Side-chain swaps in a minibinder against a bacterial carrier domain-containing protein

The starting design is an 89-residue minibinder that lays two strands and a helix against its target, a bacterial carrier domain-containing protein. All structures and binding outcomes here are computed predictions, and none has been measured.

Target sequence: MNIDAFVLQFVQIFGEEQNNQALINASEDTRLFGEHLDSMGIVFLVTDLESQIFEEFGLDITLADERAMSQKTSPFRSVKTLASYVEILITESKAGK

Starting design: SRTIRGRLFPSAPRVDDSELRRQDPERYRVEGLRVTRLDARGRVLTSRVFVAPFSIEEVIDLYRHLARKLAEGRAGASAILVESRLREQ

In silico complex, binder last:
Amino acid sequence: MNIDAFVLQFVQIFGEEQNNQALINASEDTRLFGEHLDSMGIVFLVTDLESQIFEEFGLDITLADERAMSQKTSPFRSVKTLASYVEILITESKAGK
Amino acid sequence: SRTIRGRLFPSAPRVDDSELRRQDPERYRVEGLRVTRLDARGRVLTSRVFVAPFSIEEVIDLYRHLARKLAEGRAGASAILVESRLREQ
Repeated sequence: MNIDAFVLQFVQIFGEEQNNQALINASEDTRLFGEHLDSMGIVFLVTDLESQIFEEFGLDITLADERAMSQKTSPFRSVKTLASYVEILITESKAGK
Repeated sequence: SRTIRGRLFPSAPRVDDSELRRQDPERYRVEGLRVTRLDARGRVLTSRVFVAPFSIEEVIDLYRHLARKLAEGRAGASAILVESRLREQ
């Protein structure tokens, strides 16, 4: 599955589970942290997304590692930035890093 | 500062949030939160820290959410450890 599509679909399903209309109707440009999710919303999103990445790809990817913490708001600003970040981490994991 | 540990398992119909509930929410907030996914042998799969002020109630809601994911088999883990670092406000 294309990573951009995977992340978009995840955000839309996450929005359904959280009754969050902006996320239900998300596109790649939809803003996340700061506009539609607060800090606890990011905790929910990160933990669910890590679980979904494991289910889909069999990988244990840590989304909030030291890189994410130094760029705390940047990877979670939008669906597009989140998808780019996930793609980097999956690619690194498959390369054995 | 003081750390409260919540251990979440798929078999528990109710989450043990009693230590968090004993904290006065007018006096205390959670300033840091570590969420660790564990395999069946207790080995760390992922561990991550969130730094922001969270209310006690928000962390209790997180416990319920994670416990539900565990019970549904959707957590990608056999257990989850949540560590909450308290700050007096």

Binder L33, F50, F54 and L62 surround V43 on a target helix, with F54 and L62 also covering target M40 and V35 resting on target T47. Along the binder's second and third strands, R37 forms a salt bridge with target D60, while T46 and R48 engage target E50. On the binder's second helix, E58 lies near the like charge of target D38, H65 hydrogen bonds to target D48, and K69 pairs with target E17 and D48. In the following loop, R74 also reaches target E17, and the backbone of A75 bonds to target S51. Each mutant is built on the incumbent, the best design so far, and every swap names a binder residue.

By the model's reckoning, F50I+K69S is a far weaker binder than the incumbent. The third-strand ring that lay against target V43 and V46 becomes an isoleucine that only grazes V43 and T47. S69 hydrogen bonds to target D48 but cannot replace the lysine's salt bridges, and the whole pose shifts. Either the lost bulk or the lost charge could be responsible.

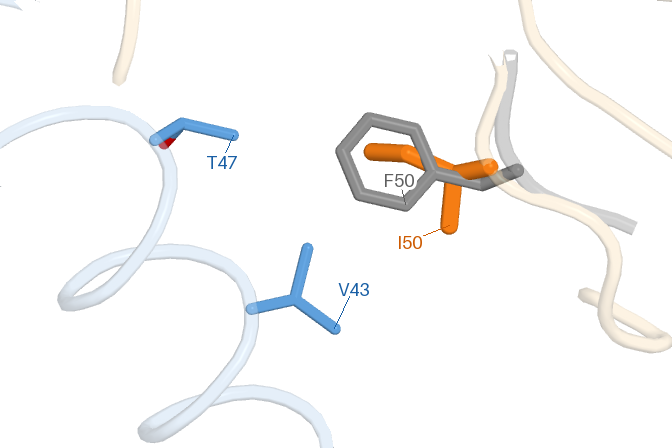
F50I near target V43 and T47, with the old binder laid onto the new pose; close-ups show the old side chain in gray, the new in orange and target residues in blue. Each close-up shows one of several predicted models, with close polar atoms joined by dashes; the text counts only contacts that most of the models share.

When L66N+G73Y is set against the incumbent, its predicted binding is greatly inferior. Helix position 66 is marginal to target T47 with either side chain, while the new loop tyrosine settles against target S51. Elsewhere, binder R37 loses its bridge to target D60 and binder E72 approaches the like charge of target E17. Crowding by the ring is one possible cause, though the swaps are not separated.

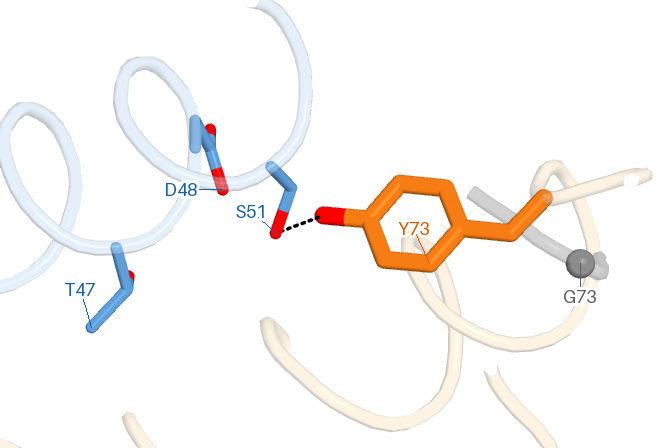
G73Y with target T47, D48 and S51.

If the binder takes on L33M+F54L+L62M, its engagement with the target is predicted to be impaired. M62 keeps the leucine's contacts with target M40, V43 and F44. Strand residue M33, however, only skims target V43, and loop residue L54 retains just a faint contact with target M40. All the new side chains are hydrophobic, which suggests that shape matters on this patch.

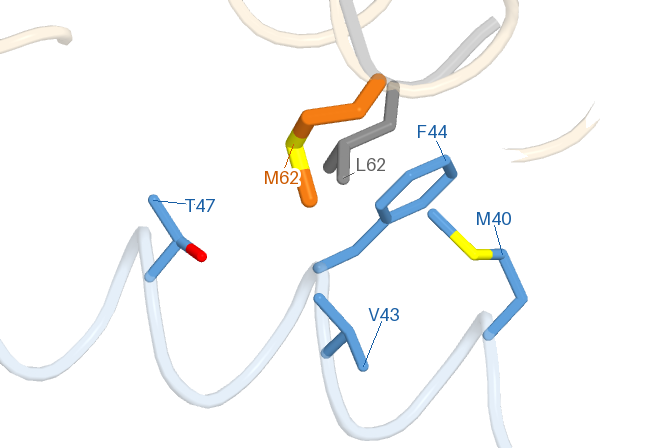
L62M with target M40, V43, F44 and T47.

With V49T+F54Y+L62R engineered in, the target is expected to find the binder a much looser partner. No reliable binding pose emerges, so the new contacts are unknown. V49 had no regular partner on the target, but the other swaps bring a hydroxyl and a positive charge to positions that covered target M40 and V43. Burying polar groups there would plausibly be costly.

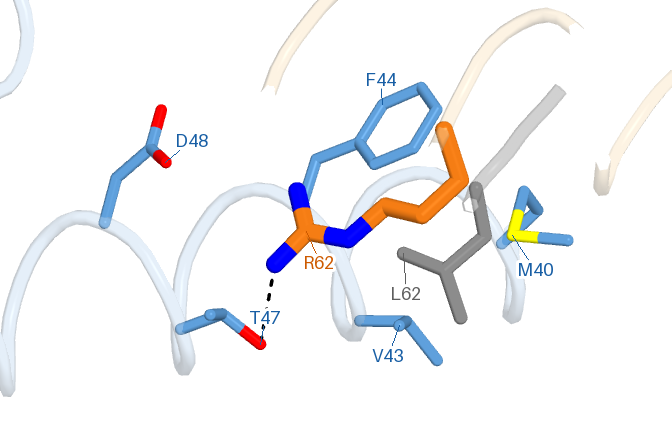
L62R with target M40, V43, F44, T47 and D48.

Swap in T46W+A75Q and the binder ends up weaker in the prediction. The small strand threonine bonded to target E50 and lay against D60, whereas the tryptophan gives up both and leans on target T47. Q75 still bonds to target S51. Binder L33, V35 and R37 also lose contacts, as might happen if the large ring displaced the strands.

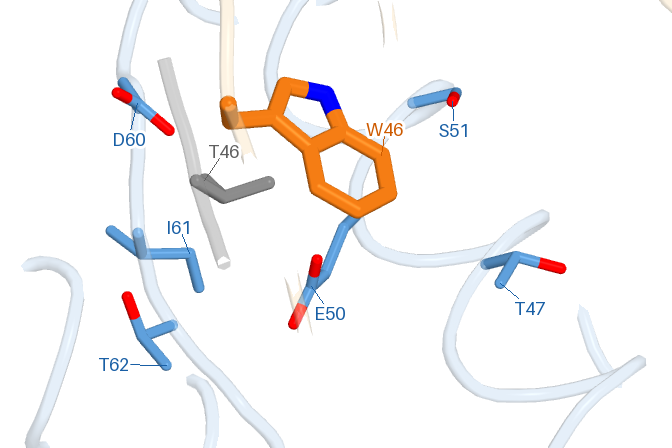
T46W with target T47, E50, S51, D60, I61 and T62.

For R37T+V49G, computed affinity decreases relative to the incumbent. T37 is short and uncharged and cannot keep the salt bridge with target D60, and binder L45 and T46 lose their hold on the same region. Position 49 makes no lasting contact before or after, although glycine can loosen a strand, so either swap may contribute.

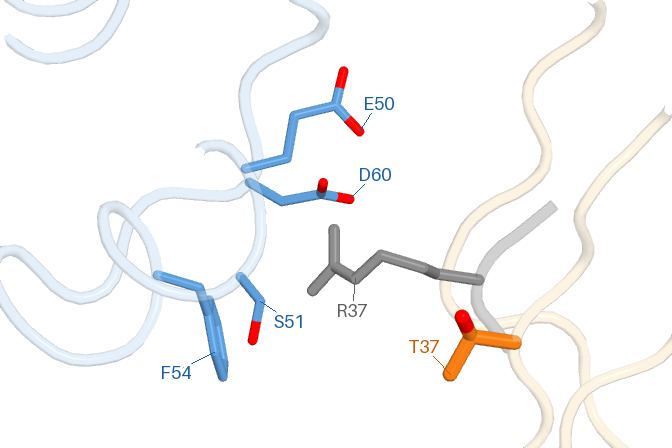
R37T with target E50, S51, F54 and D60.

The model rates T46L+R48S+F50L a far weaker binder than the incumbent and cannot place it with confidence. These swaps all fall on the third strand, replacing the threonine and arginine that engaged target E50 and the ring that covered target V43 and V46. This mutant alone cannot show which change matters.

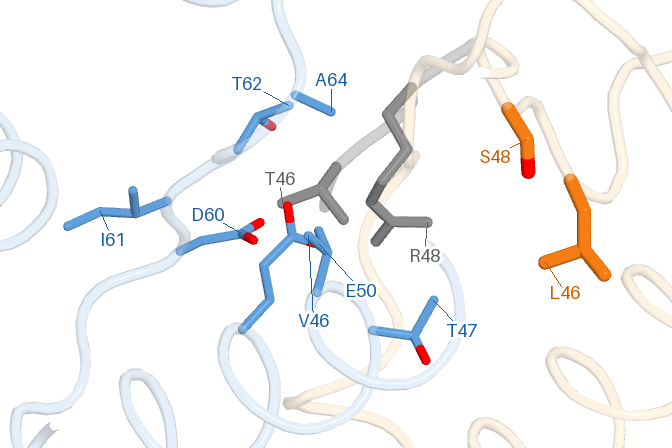
R48S and T46L with target V46, T47, E50, D60, I61, T62 and A64.

Set against the incumbent, F54L shows markedly inferior predicted binding. The loop phenylalanine spanned target S39, M40 and V43, but leucine holds only M40. Binder L33 also leaves target V43, and binder R48 finds new partners in target D60, I61 and T62. Because this swap stands alone, it points to the broad ring as an anchor for the pose.

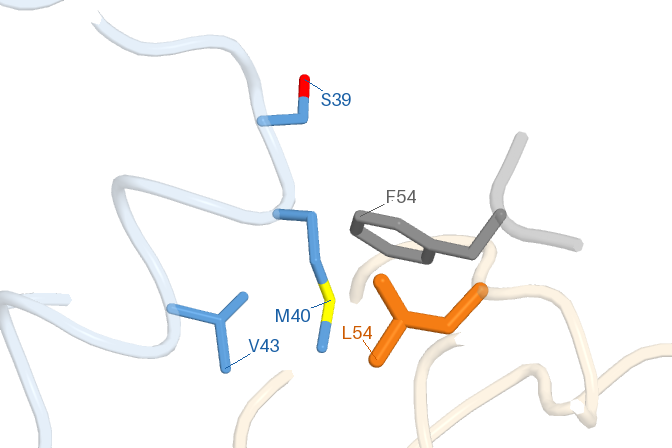
F54L with target S39, M40 and V43.

If the binder takes on K69P, its engagement is expected to be reduced. The lysine's salt bridges with target E17 and D48 disappear, and proline offers the target nothing in their place. A positive charge suits this acidic pair, but proline also tends to disrupt helices, so the cost may be partly structural.

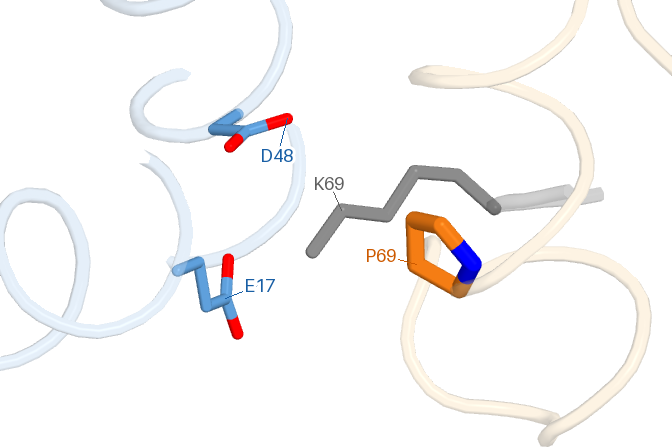
K69P with target E17 and D48.

If R37T+T46G+E58Q is engineered in, the target is predicted to find the binder a tighter partner. T37 and G46 surrender the links to target D60 and E50, and nearby strand contacts fade too. Helix residue Q58 still lies against target M40 but no longer puts a negative charge beside target D38. Relief of that repulsion is a plausible explanation, although E58Q is not isolated. This mutant becomes the incumbent, with all three swaps carried forward.

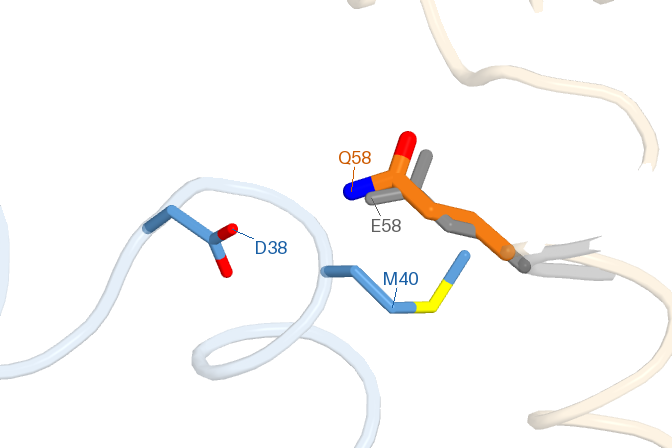
E58Q with target D38 and M40.

Swap in R48S and the modelled binder ends up stronger. The arginine's salt bridge with target E50 gives way to a serine that hydrogen bonds both to E50 and to the backbone of target L63 and A64. Binder L33 and V35 regain their contacts, although A75 loses its bond to target S51. The short side chain probably lets the third strand nestle against the target loop, and it suggests that the other swaps drove the result for T46L+R48S+F50L. R48S joins the incumbent.

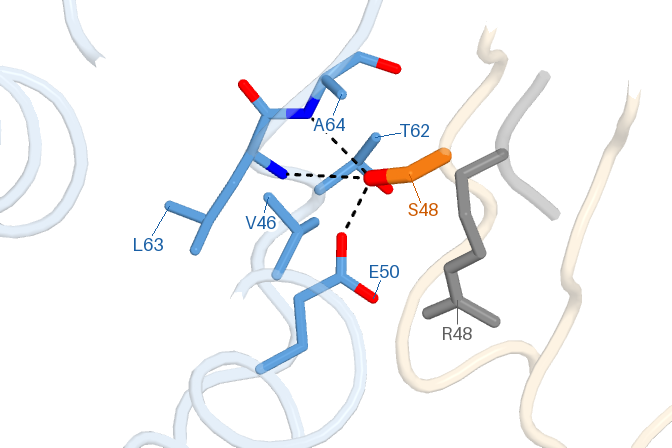
R48S with target V46, E50, T62, L63 and A64.

For S47H+A52F, predicted affinity falls sharply relative to the incumbent. S47 made a backbone hydrogen bond to target T62, which H47 merely brushes. Loop residue F52 gains contact with target F33, S39 and M69, but binder L45 and S48 lose their bonds to the target loop's backbone. The added bulk seems to pry the strand away, though it is unclear which ring is responsible.

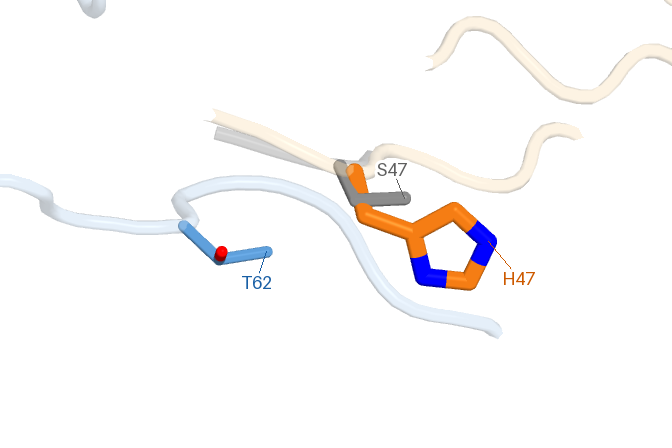
S47H with target T62.

By the model's reckoning, T37R+G46T is a stronger binder than the incumbent. Both swaps restore starting residues, now alongside S48 and Q58. R37 rests against target E50, and T46 hydrogen bonds to E50 while fitting against target D60, I61 and T62, where glycine offered little. Binder A75 recovers its bond to target S51, though L45 loses its backbone bond to target I61. The pair is carried forward, and its benefit strengthens the inference that E58Q drove the gain from R37T+T46G+E58Q.

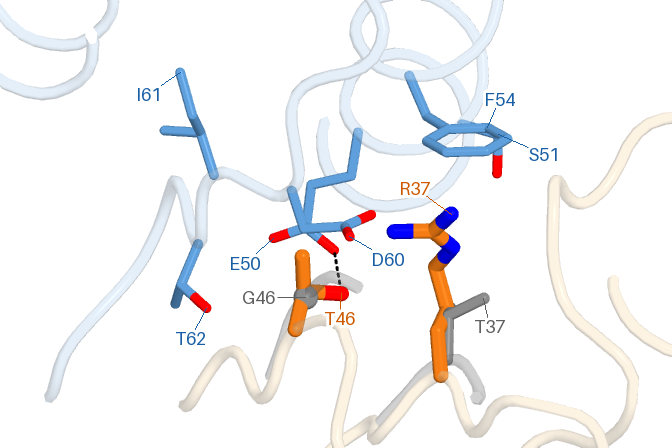
G46T and T37R with target E50, S51, F54, D60, I61 and T62.

When S48A is compared with the new incumbent, its computed binding is far inferior, and no dependable pose is found. The swap removes only the hydroxyl, at a position that bonded to target E50 and the backbone of L63 and A64. Small size is apparently not enough here, and the serine's hydrogen bonding seems central to its benefit.

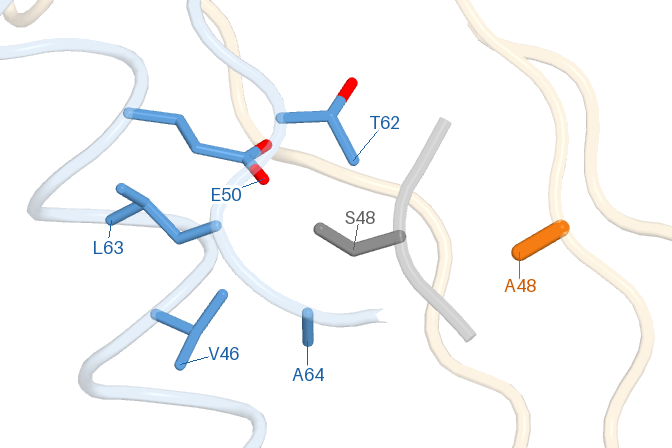
S48A laid onto the earlier design's pose, with target V46, E50, T62, L63 and A64.

If the binder takes on F50L, its engagement is predicted to be severely impaired, and the model again settles on no trustworthy arrangement. In the incumbent, the ring sits between target V43 and V46 on the helix and A64 and M69 on the loop. Leucine probably cannot fill that space, a reading consistent with the earlier mutants containing F50I or F50L.

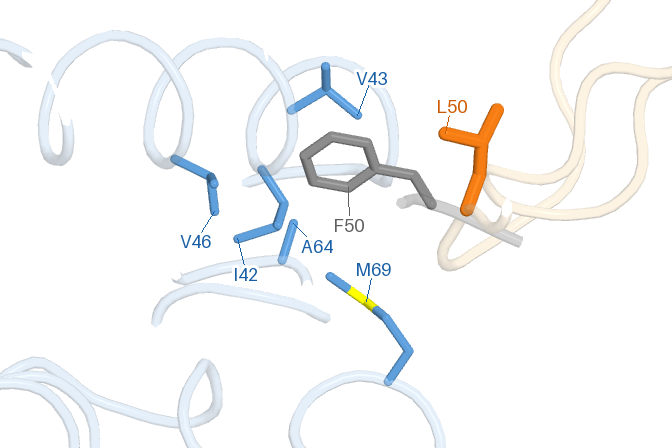
F50L with target I42, V43, V46, A64 and M69.

With R37S+V59Y built in, the target is expected to find the binder a much looser partner. S37 no longer reaches target E50, while helix position 59 remains peripheral to target M40. Binder S48, R74 and A75 also lose polar links. The incumbent has tolerated a short residue at 37 before, so the direct contacts do not explain a drop this large.

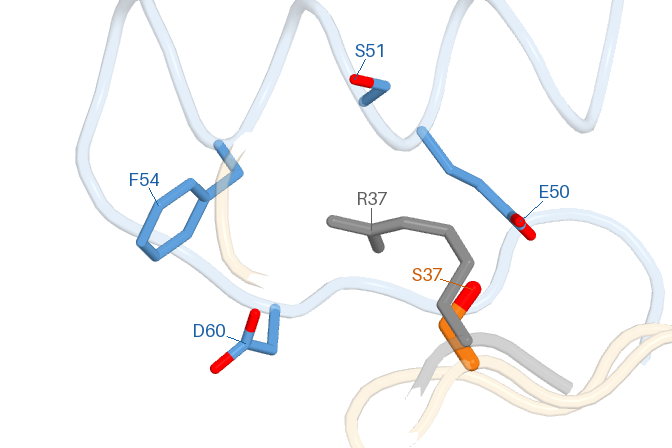
R37S with target E50, S51, F54 and D60.

Swap in L45I+S47D and the predicted binder ends up weaker. I45 still lies against target D60 and D47 keeps the backbone bond to target T62, but binder T46, between them, loses its contacts with target E50, D60 and I61. An added negative charge near this acidic surface, or the differently branched isoleucine, may unsettle the strand.

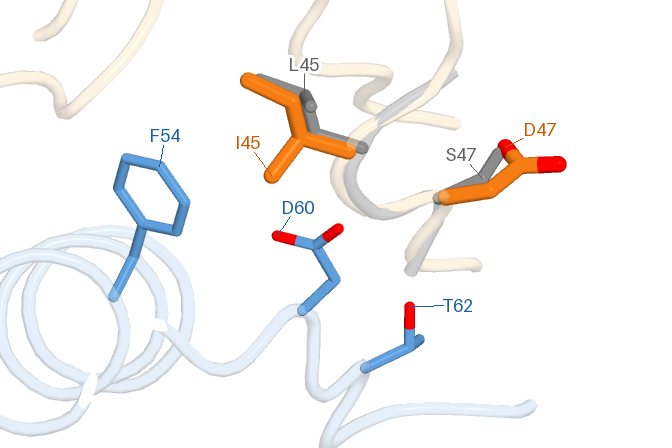
S47D and L45I with target F54, D60 and T62.

For R37K+R74L, computed affinity roughly matches that of the incumbent. K37 forms a salt bridge with target E50 and hydrogen bonds to target S51 and the backbone of T47. Loop residue L74 gives up the bridge to target E17 and only grazes S51. The gain and loss may cancel, or both may be minor, and the incumbent stays.

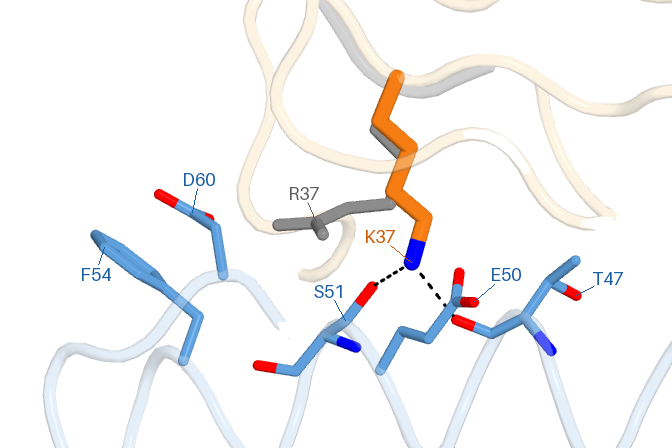
R37K with target T47, E50, S51, F54 and D60.

The model rates S47G+F50Y+L62F a weaker binder than the incumbent. G47 keeps the backbone bond to target T62, and F62 extends the leucine's contacts to target T47, which binder V35 no longer touches. Y50 holds target V43, V46 and A64 but loses M69. A hydroxyl in this nonpolar pocket, crowding at 62 or a more flexible strand could each contribute.

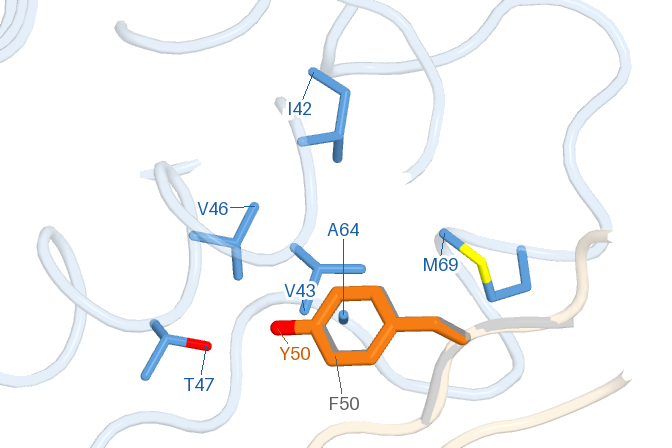
F50Y with target I42, V43, V46, T47, A64 and M69.

The best design overall is the incumbent established by T37R+G46T, which differs from the start only by R48S+E58Q. It is predicted to bind far better than the starting design, with a confidently modelled interface. Its third strand now runs along the target loop, with the backbone of binder V49 bonding to that of target A64 and binder V51 resting against target E66.

Final design: SRTIRGRLFPSAPRVDDSELRRQDPERYRVEGLRVTRLDARGRVLTSSVFVAPFSIEQVIDLYRHLARKLAEGRAGASAILVESRLREQ

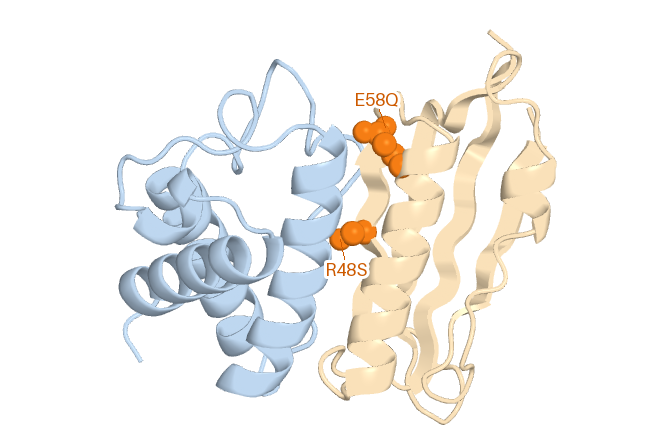
The whole final complex, with the target in pale blue, the binder in pale orange and the side chains that differ from the start as orange spheres.

The predictions favor a binder that covers the nonpolar patch around target M40, V43 and V46 with phenylalanines at binder positions 50 and 54, supported by L33 and L62. Leucine is a poor substitute for either ring. Beside target E50 and the loop from D60 to A64, they favor small hydroxyl side chains, most clearly serine at binder position 48 and, on less direct evidence, threonine at 46. Binder position 37 accommodates arginine or lysine.

The predictions also favor matching the target's acidic surface, with lysine at binder position 69 facing target E17 and D48, and probably neutral glutamine at 58 beside target D38. They discourage removing the hydroxyl at binder position 48 and putting proline at 69. On the evidence of combined swaps only, they also discourage bulky side chains at 46 and 47, an acid at 47, and polar groups on the nonpolar patch.